A nanobody against a PspA-associated domain

A single histidine, the only one in the target, sits on a helix beside an isoleucine and two leucines at this largely nonpolar site. The target is a PspA-associated domain-containing protein from Thermoleophilia, possibly just one domain of it, and the binder is a nanobody. However plausible they look, all structures and binding effects here are computed, not measured.

Target sequence: MIVRVLGEGQFRLDDTVFNGANAIDERLQAAVEANDAAAFDAALNELVALITDQGERVPDAEIVQSDAIVPGTGTSLEEIHSLLADDGLIPG

Starting nanobody: EVQLVESGGGLVQAGGSLRLSCVASGIFSGGLIAAWYRQPPGNERDWVATIVGGTTKYADSVKGRFTVSRDNAKNTLYLQMNSLEPEDTATYYCWDYFQQIWGQGTLVTVSS

In silico complex, binder last:
Amino acid sequence: MIVRVLGEGQFRLDDTVFNGANAIDERLQAAVEANDAAAFDAALNELVALITDQGERVPDAEIVQSDAIVPGTGTSLEEIHSLLADDGLIPG
Amino acid sequence: EVQLVESGGGLVQAGGSLRLSCVASGIFSGGLIAAWYRQPPGNERDWVATIVGGTTKYADSVKGRFTVSRDNAKNTLYLQMNSLEPEDTATYYCWDYFQQIWGQGTLVTVSS
Repeated sequence: MIVRVLGEGQFRLDDTVFNGANAIDERLQAAVEANDAAAFDAALNELVALITDQGERVPDAEIVQSDAIVPGTGTSLEEIHSLLADDGLIPG
Repeated sequence: EVQLVESGGGLVQAGGSLRLSCVASGIFSGGLIAAWYRQPPGNERDWVATIVGGTTKYADSVKGRFTVSRDNAKNTLYLQMNSLEPEDTATYYCWDYFQQIWGQGTLVTVSS
């Protein structure tokens, strides 16, 4: 399983790390549903930390496709709302 | 494999309705933080609607006629389009924030 963390790089996750990441992702989903910025920040920081600390970093010179993407720890719910606002900007 | 697939486009008469689907196949939070865009023929891609969890926002041109919803069990995002007008003719795209990807688009043609 290859995951890209935006601003950090790509990481290879084994099944144990992947299962831990999915559990944290459920909390992240709940935080977004509740519009709870503090819970979102906490869950996102924990998710990124799990991937970067326990995942195997794939060197940037190695060209591999990611199976999933995760926002970097600097991302907030307010920033997400702004990126998807009615300004007419195309994301990415 | 991570992918984002739109469907439900087609030809519809003015005043009619369509429901578009966007299936977010992926590992993390598919369709939870997402947006719909549309590209009229020969024009730039315009923002239509945004959903962030339970919060929705709409462009003024579609407010009251279009509704975004999400089926958590299926990781599927919907765009319900009512009272369609010829100016709604466009290729409709969904975009998923977590996956940072666009769908391939689905064409909606509204005839008078």

Numbering runs sequentially along each chain, not by an antibody scheme. Every change is in the nanobody, and each variant is built on and compared with the parent, the best design so far.

The first variant combines V52Y and Q100W. Val52, in CDR2, rests on the target's histidine, His81, while Gln100, in CDR3, touches target Ile69. Predicted affinity decreases sharply. The model cannot place this nanobody reliably, perhaps because one or both large rings crowd the interface.

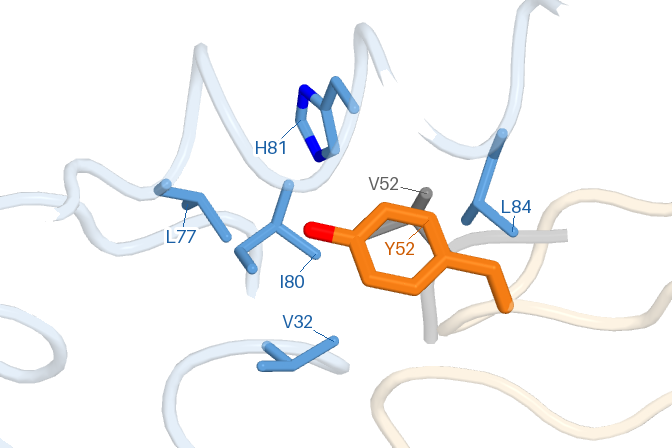
V52Y, with the old side chain in gray, the new one in orange, and target residues including Ile80, His81 and Leu84 in blue. Throughout, dashed lines are the polar contacts of just the one model drawn; the text follows the consensus of the predictions, so the two can differ.

V52I changes the same valine, alongside Y97A in CDR3, where Tyr97 lies against target Pro71, Thr75 and Ile80. This variant scores above the parent and replaces it. Ile52 keeps target His81 and reaches Leu84, which Ala97 also touches, and the nanobody's N-terminus gains hydrogen bonds to target Gln65 and Ser66. Losing the tyrosine may let the loops settle closer, but the two changes cannot be judged separately.

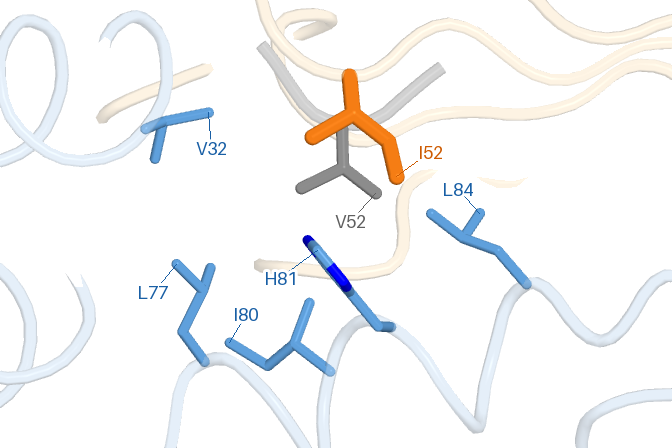
V52I beside target Leu77, Ile80, His81 and Leu84.

F28N is paired with Q100W. Phe28, in CDR1, nestles among target Val3, Ala21, Asn22, Asp25, Ala68 and Val70, and Gln100 now meets target Leu6 and Leu83. The pair is predicted to be strongly deleterious, and no dependable complex emerges. Asparagine probably fills this mostly nonpolar pocket poorly, although Q100W, shared with the first variant, is also suspect.

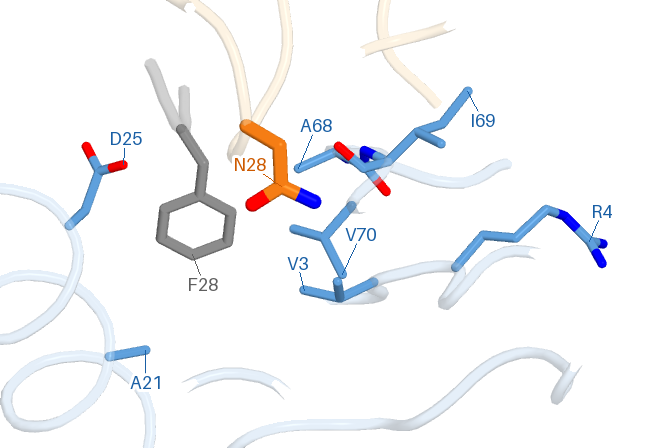
F28N overlaid on the parent's pose, near target Val3, Ala21, Asp25 and Val70.

F28S alters that ring again, while L32N replaces a CDR1 leucine touching target Gln29. By the model, the variant is far less likely to bind, and its position is uncertain. Both changes trade hydrophobic surface for small polar groups, which gain less from burial.

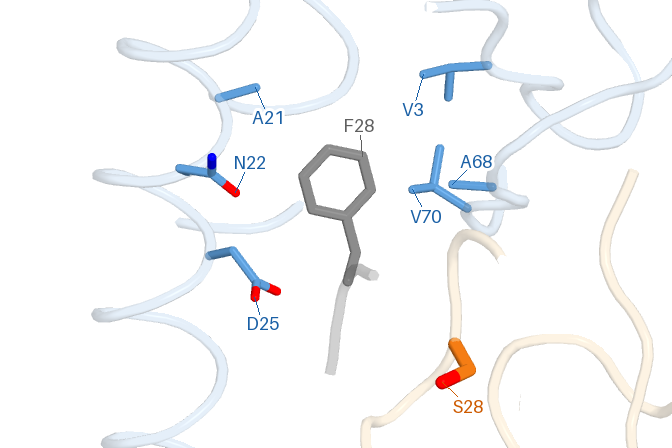
F28S overlaid on the parent's pose, near target Val3, Ala21, Asp25 and Ala68.

Next come I52W and Q99H. Ile52 contacts target His81 and Leu84, and Gln99, in CDR3, leans on target Ile69. The variant scores below the parent. Trp52 adds target Val32, Leu77 and Ile80, and His99 hydrogen-bonds to target Asp25 and, backbone to backbone, Ile69. However, the N-terminal bonds to the target disappear, so the new contacts may come at the cost of a shifted fit.

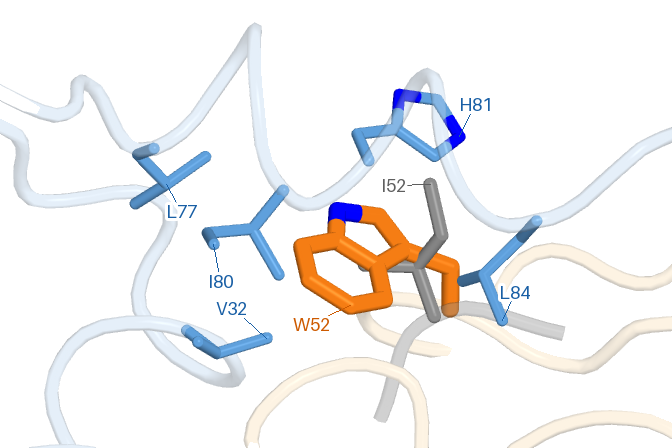
I52W among target Val32, Leu77, Ile80, His81 and Leu84.

I27D and F28A change neighbors in CDR1: Ile27, which covers target Met1 and Phe18, and Phe28 in its pocket. Together they are predicted to be very harmful, leaving no trustworthy pose. Plausibly, alanine leaves a cavity and aspartate brings negative charge to a greasy patch on an acidic target.

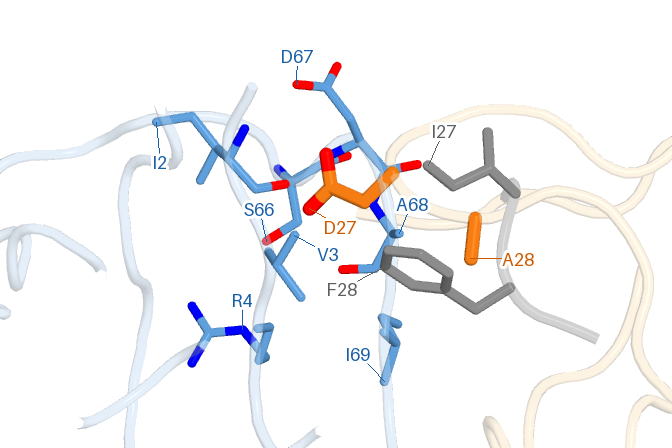
I27D and F28A overlaid on the parent's pose, near target Val3, Asp67 and Ala68.

Q99N shortens the glutamine on target Ile69 by one carbon. Predicted affinity decreases. Asn99 only grazes target Ile69 and Val70, and nanobody Ile27 loses target Met1 and Phe18. The shorter side chain seems to lack the reach to pack well.

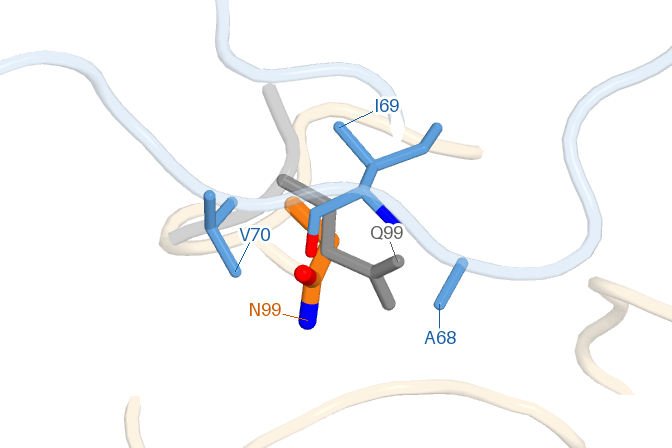
Q99N beside target Ala68, Ile69 and Val70.

F28Y adds a hydroxyl to the pocket ring, and A35Y enlarges a CDR1 alanine that just brushes target Leu84. The variant scores far below the parent, with no convincing placement. Either a buried hydroxyl or a ring forced into an alanine's space could be responsible.

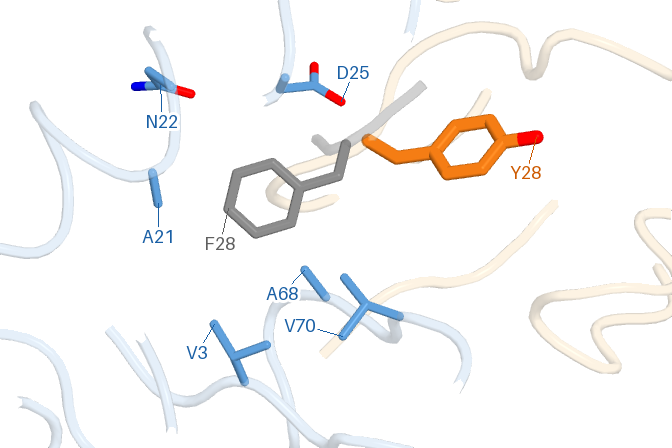
F28Y overlaid on the parent's pose, near target Val3, Ala21, Asp25 and Val70.

F28M comes with F98D, in CDR3. Like Phe28, Phe98 has mainly nonpolar surroundings, in this case target Leu28, Leu44, Val70 and Pro71. Predicted affinity drops steeply, and the model settles on no reliable complex. Burying a carboxylate is likely to be costly, so this says little about methionine at position 28.

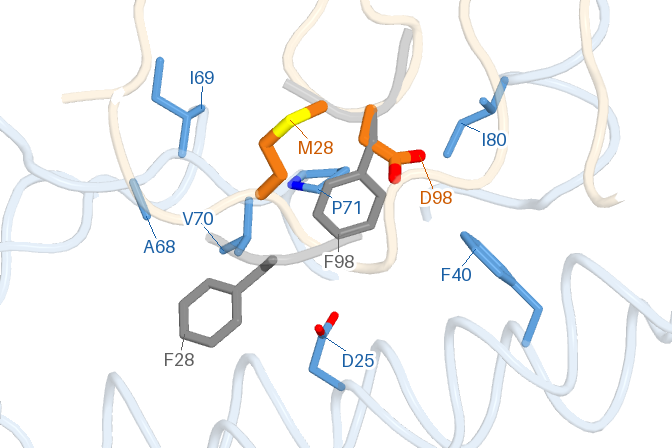
F28M and F98D overlaid on the parent's pose, near target Asp25, Phe40, Val70 and Pro71.

I27Y and F98W enlarge the residues on target Met1 and Phe18 and on target Leu28, Leu44, Val70 and Pro71, respectively. This nanobody is much less likely to bind, by the model, and its pose is unresolved. Both replacements can pack on nonpolar surfaces, so shape may be the obstacle.

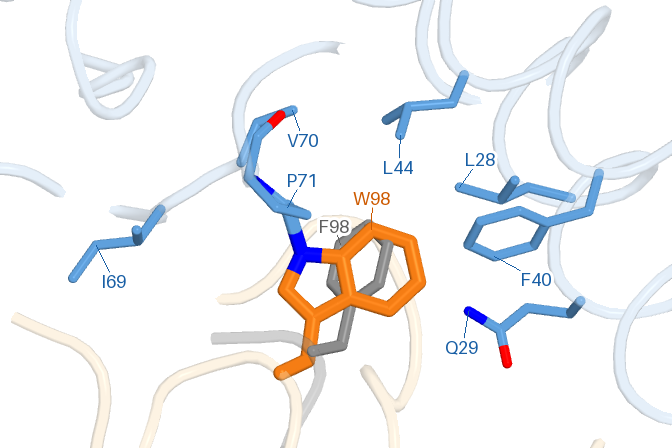
F98W near target Leu28, Phe40, Leu44, Val70 and Pro71.

I33M changes a CDR1 isoleucine lying against target Val32, Ile80 and Leu84. It is predicted to be beneficial and joins the parent. Met33 gives up target Leu84 but reaches Phe40, and nanobody Thr50 regains a hydrogen bond to the target's Leu84 backbone. The longer, unbranched chain probably threads deeper between the helices.

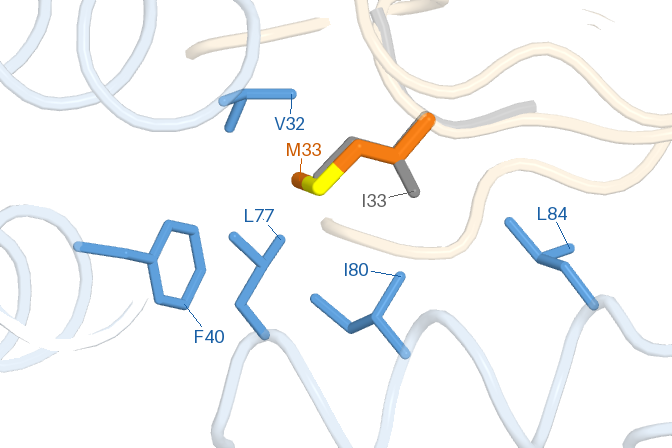
I33M among target Val32, Phe40, Ile80 and Leu84.

L32A trims the leucine on target Gln29 and Val32, while M33H replaces the methionine on target Val32, Phe40 and Ile80. The result scores far below the parent. Ala32 hardly meets the target, His33 misses target Phe40, and nanobody Phe28 loses target Phe18 and Asn22. A rigid, polar ring may suit this hydrophobic recess poorly.

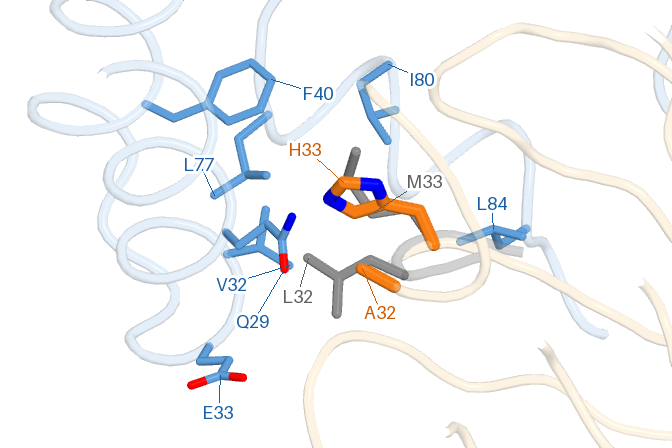
L32A and M33H near target Gln29, Val32, Phe40 and Ile80.

Q99T puts a short, branched residue in place of the glutamine on target Ile69. The change is predicted to be harmful. Thr99 still touches that isoleucine, but CDR1 rearranges: Gly26 gains a backbone bond to target Ile69, while Ile27 loses target Met1 and Phe28 trades target Val3 for Leu47. The local contact alone does not explain the decline.

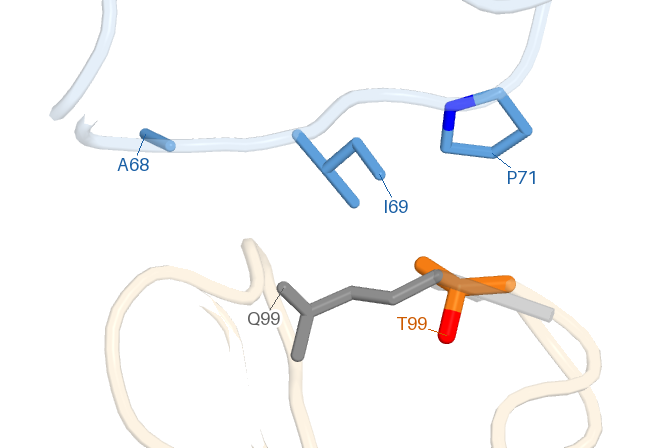
Q99T beside target Ala68, Ile69 and Pro71.

F28R replaces the pocket ring, which in this parent also touches target Phe18, and L32I reshapes the leucine on target Gln29 and Val32. Predicted affinity decreases greatly, and no credible pose remains. Although target Asp25 is close, a charged arginine probably fits badly in the mostly nonpolar pocket. The effect of L32I cannot be separated out.

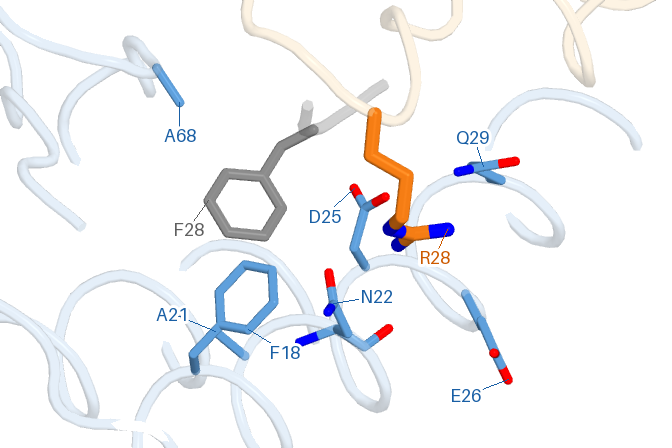
F28R overlaid on the parent's pose, near target Phe18, Ala21, Asn22 and Asp25.

L32A returns, now with Q99R, changing the residues on target Gln29 and Val32 and on target Ile69. The variant is more likely to bind, by the model, and becomes the parent. Ala32 makes only slight contact, and Arg99 keeps target Ile69 with no salt bridge seen. CDR1 gains hydrogen bonds from Ile27 to the target's Asp67 backbone, Ser29 to target Gln29 and Gly30 to target Asp25, though Ser29 loses its side-chain bond to that aspartate. Alanine may free the loop, or arginine's length and charge may suit this acidic target. The result also suggests that histidine was the main problem in the L32A and M33H pair.

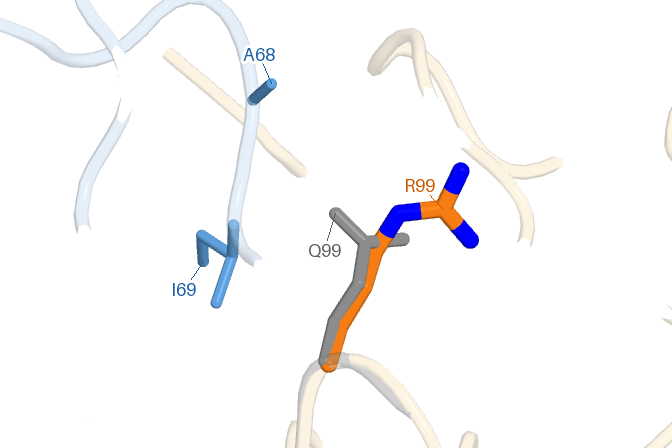
Q99R beside target Ala68 and Ile69.

G31W adds a large ring at a CDR1 glycine that skims target Gln29 and Val32. It is predicted to be highly deleterious, and the model finds no secure placement. The loop may need glycine's flexibility, or there may simply be no room.

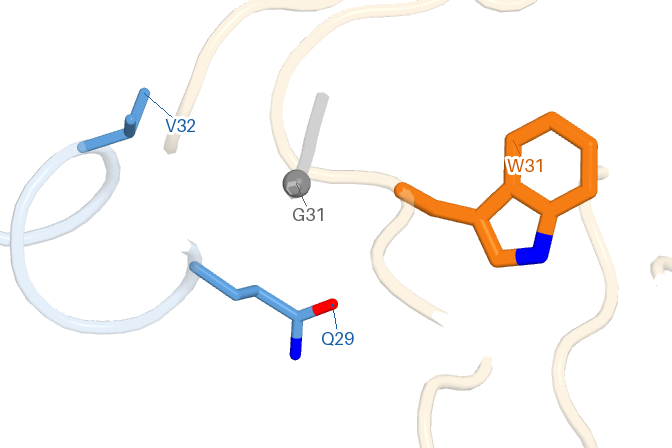
G31W beside target Gln29 and Val32.

The best design carries L32A, I33M, V52I, Y97A and Q99R. It scores far above the start, and its modelled interface is confident.

Final nanobody: EVQLVESGGGLVQAGGSLRLSCVASGIFSGGAMAAWYRQPPGNERDWVATIIGGTTKYADSVKGRFTVSRDNAKNTLYLQMNSLEPEDTATYYCWDAFRQIWGQGTLVTVSS

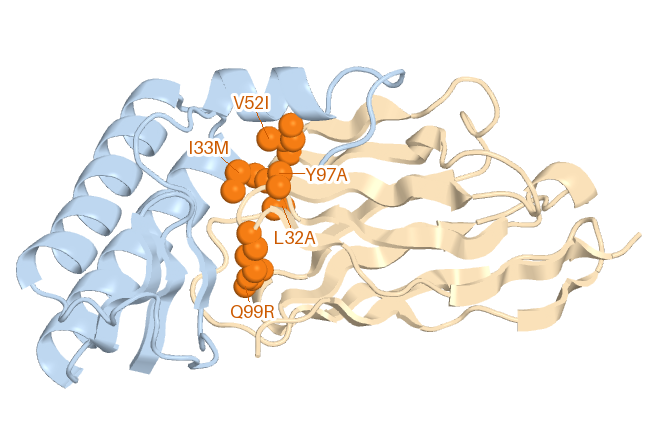
The final complex, with the target pale blue, the nanobody pale orange and the changed side chains as orange spheres.

The predictions favor a binder that meets this target with closely fitted hydrophobic side chains. Phe28 fills the pocket around target Val3, Ala21 and Val70, Ile27 covers target Met1 and Phe18, and Phe98 lies on target Leu28 and Pro71. Every variant altering these three fares far worse, although each carries two changes. Flexible methionine at position 33 reaches target Phe40, the clearest single gain, and mid-sized isoleucine at 52 suits target His81 and Leu84. Alanine at 32 and 97 and a long side chain at 99 accompany the better predictions. CDR1 hydrogen bonds to target Asp25 and framework packing on target Ile90 and Pro91, the latter untested by any change, complete the interface. The predictions argue against bulk at 31 and short side chains at 99 and, less directly, against polar groups in the hydrophobic pockets and large rings at 35, 52 and 100.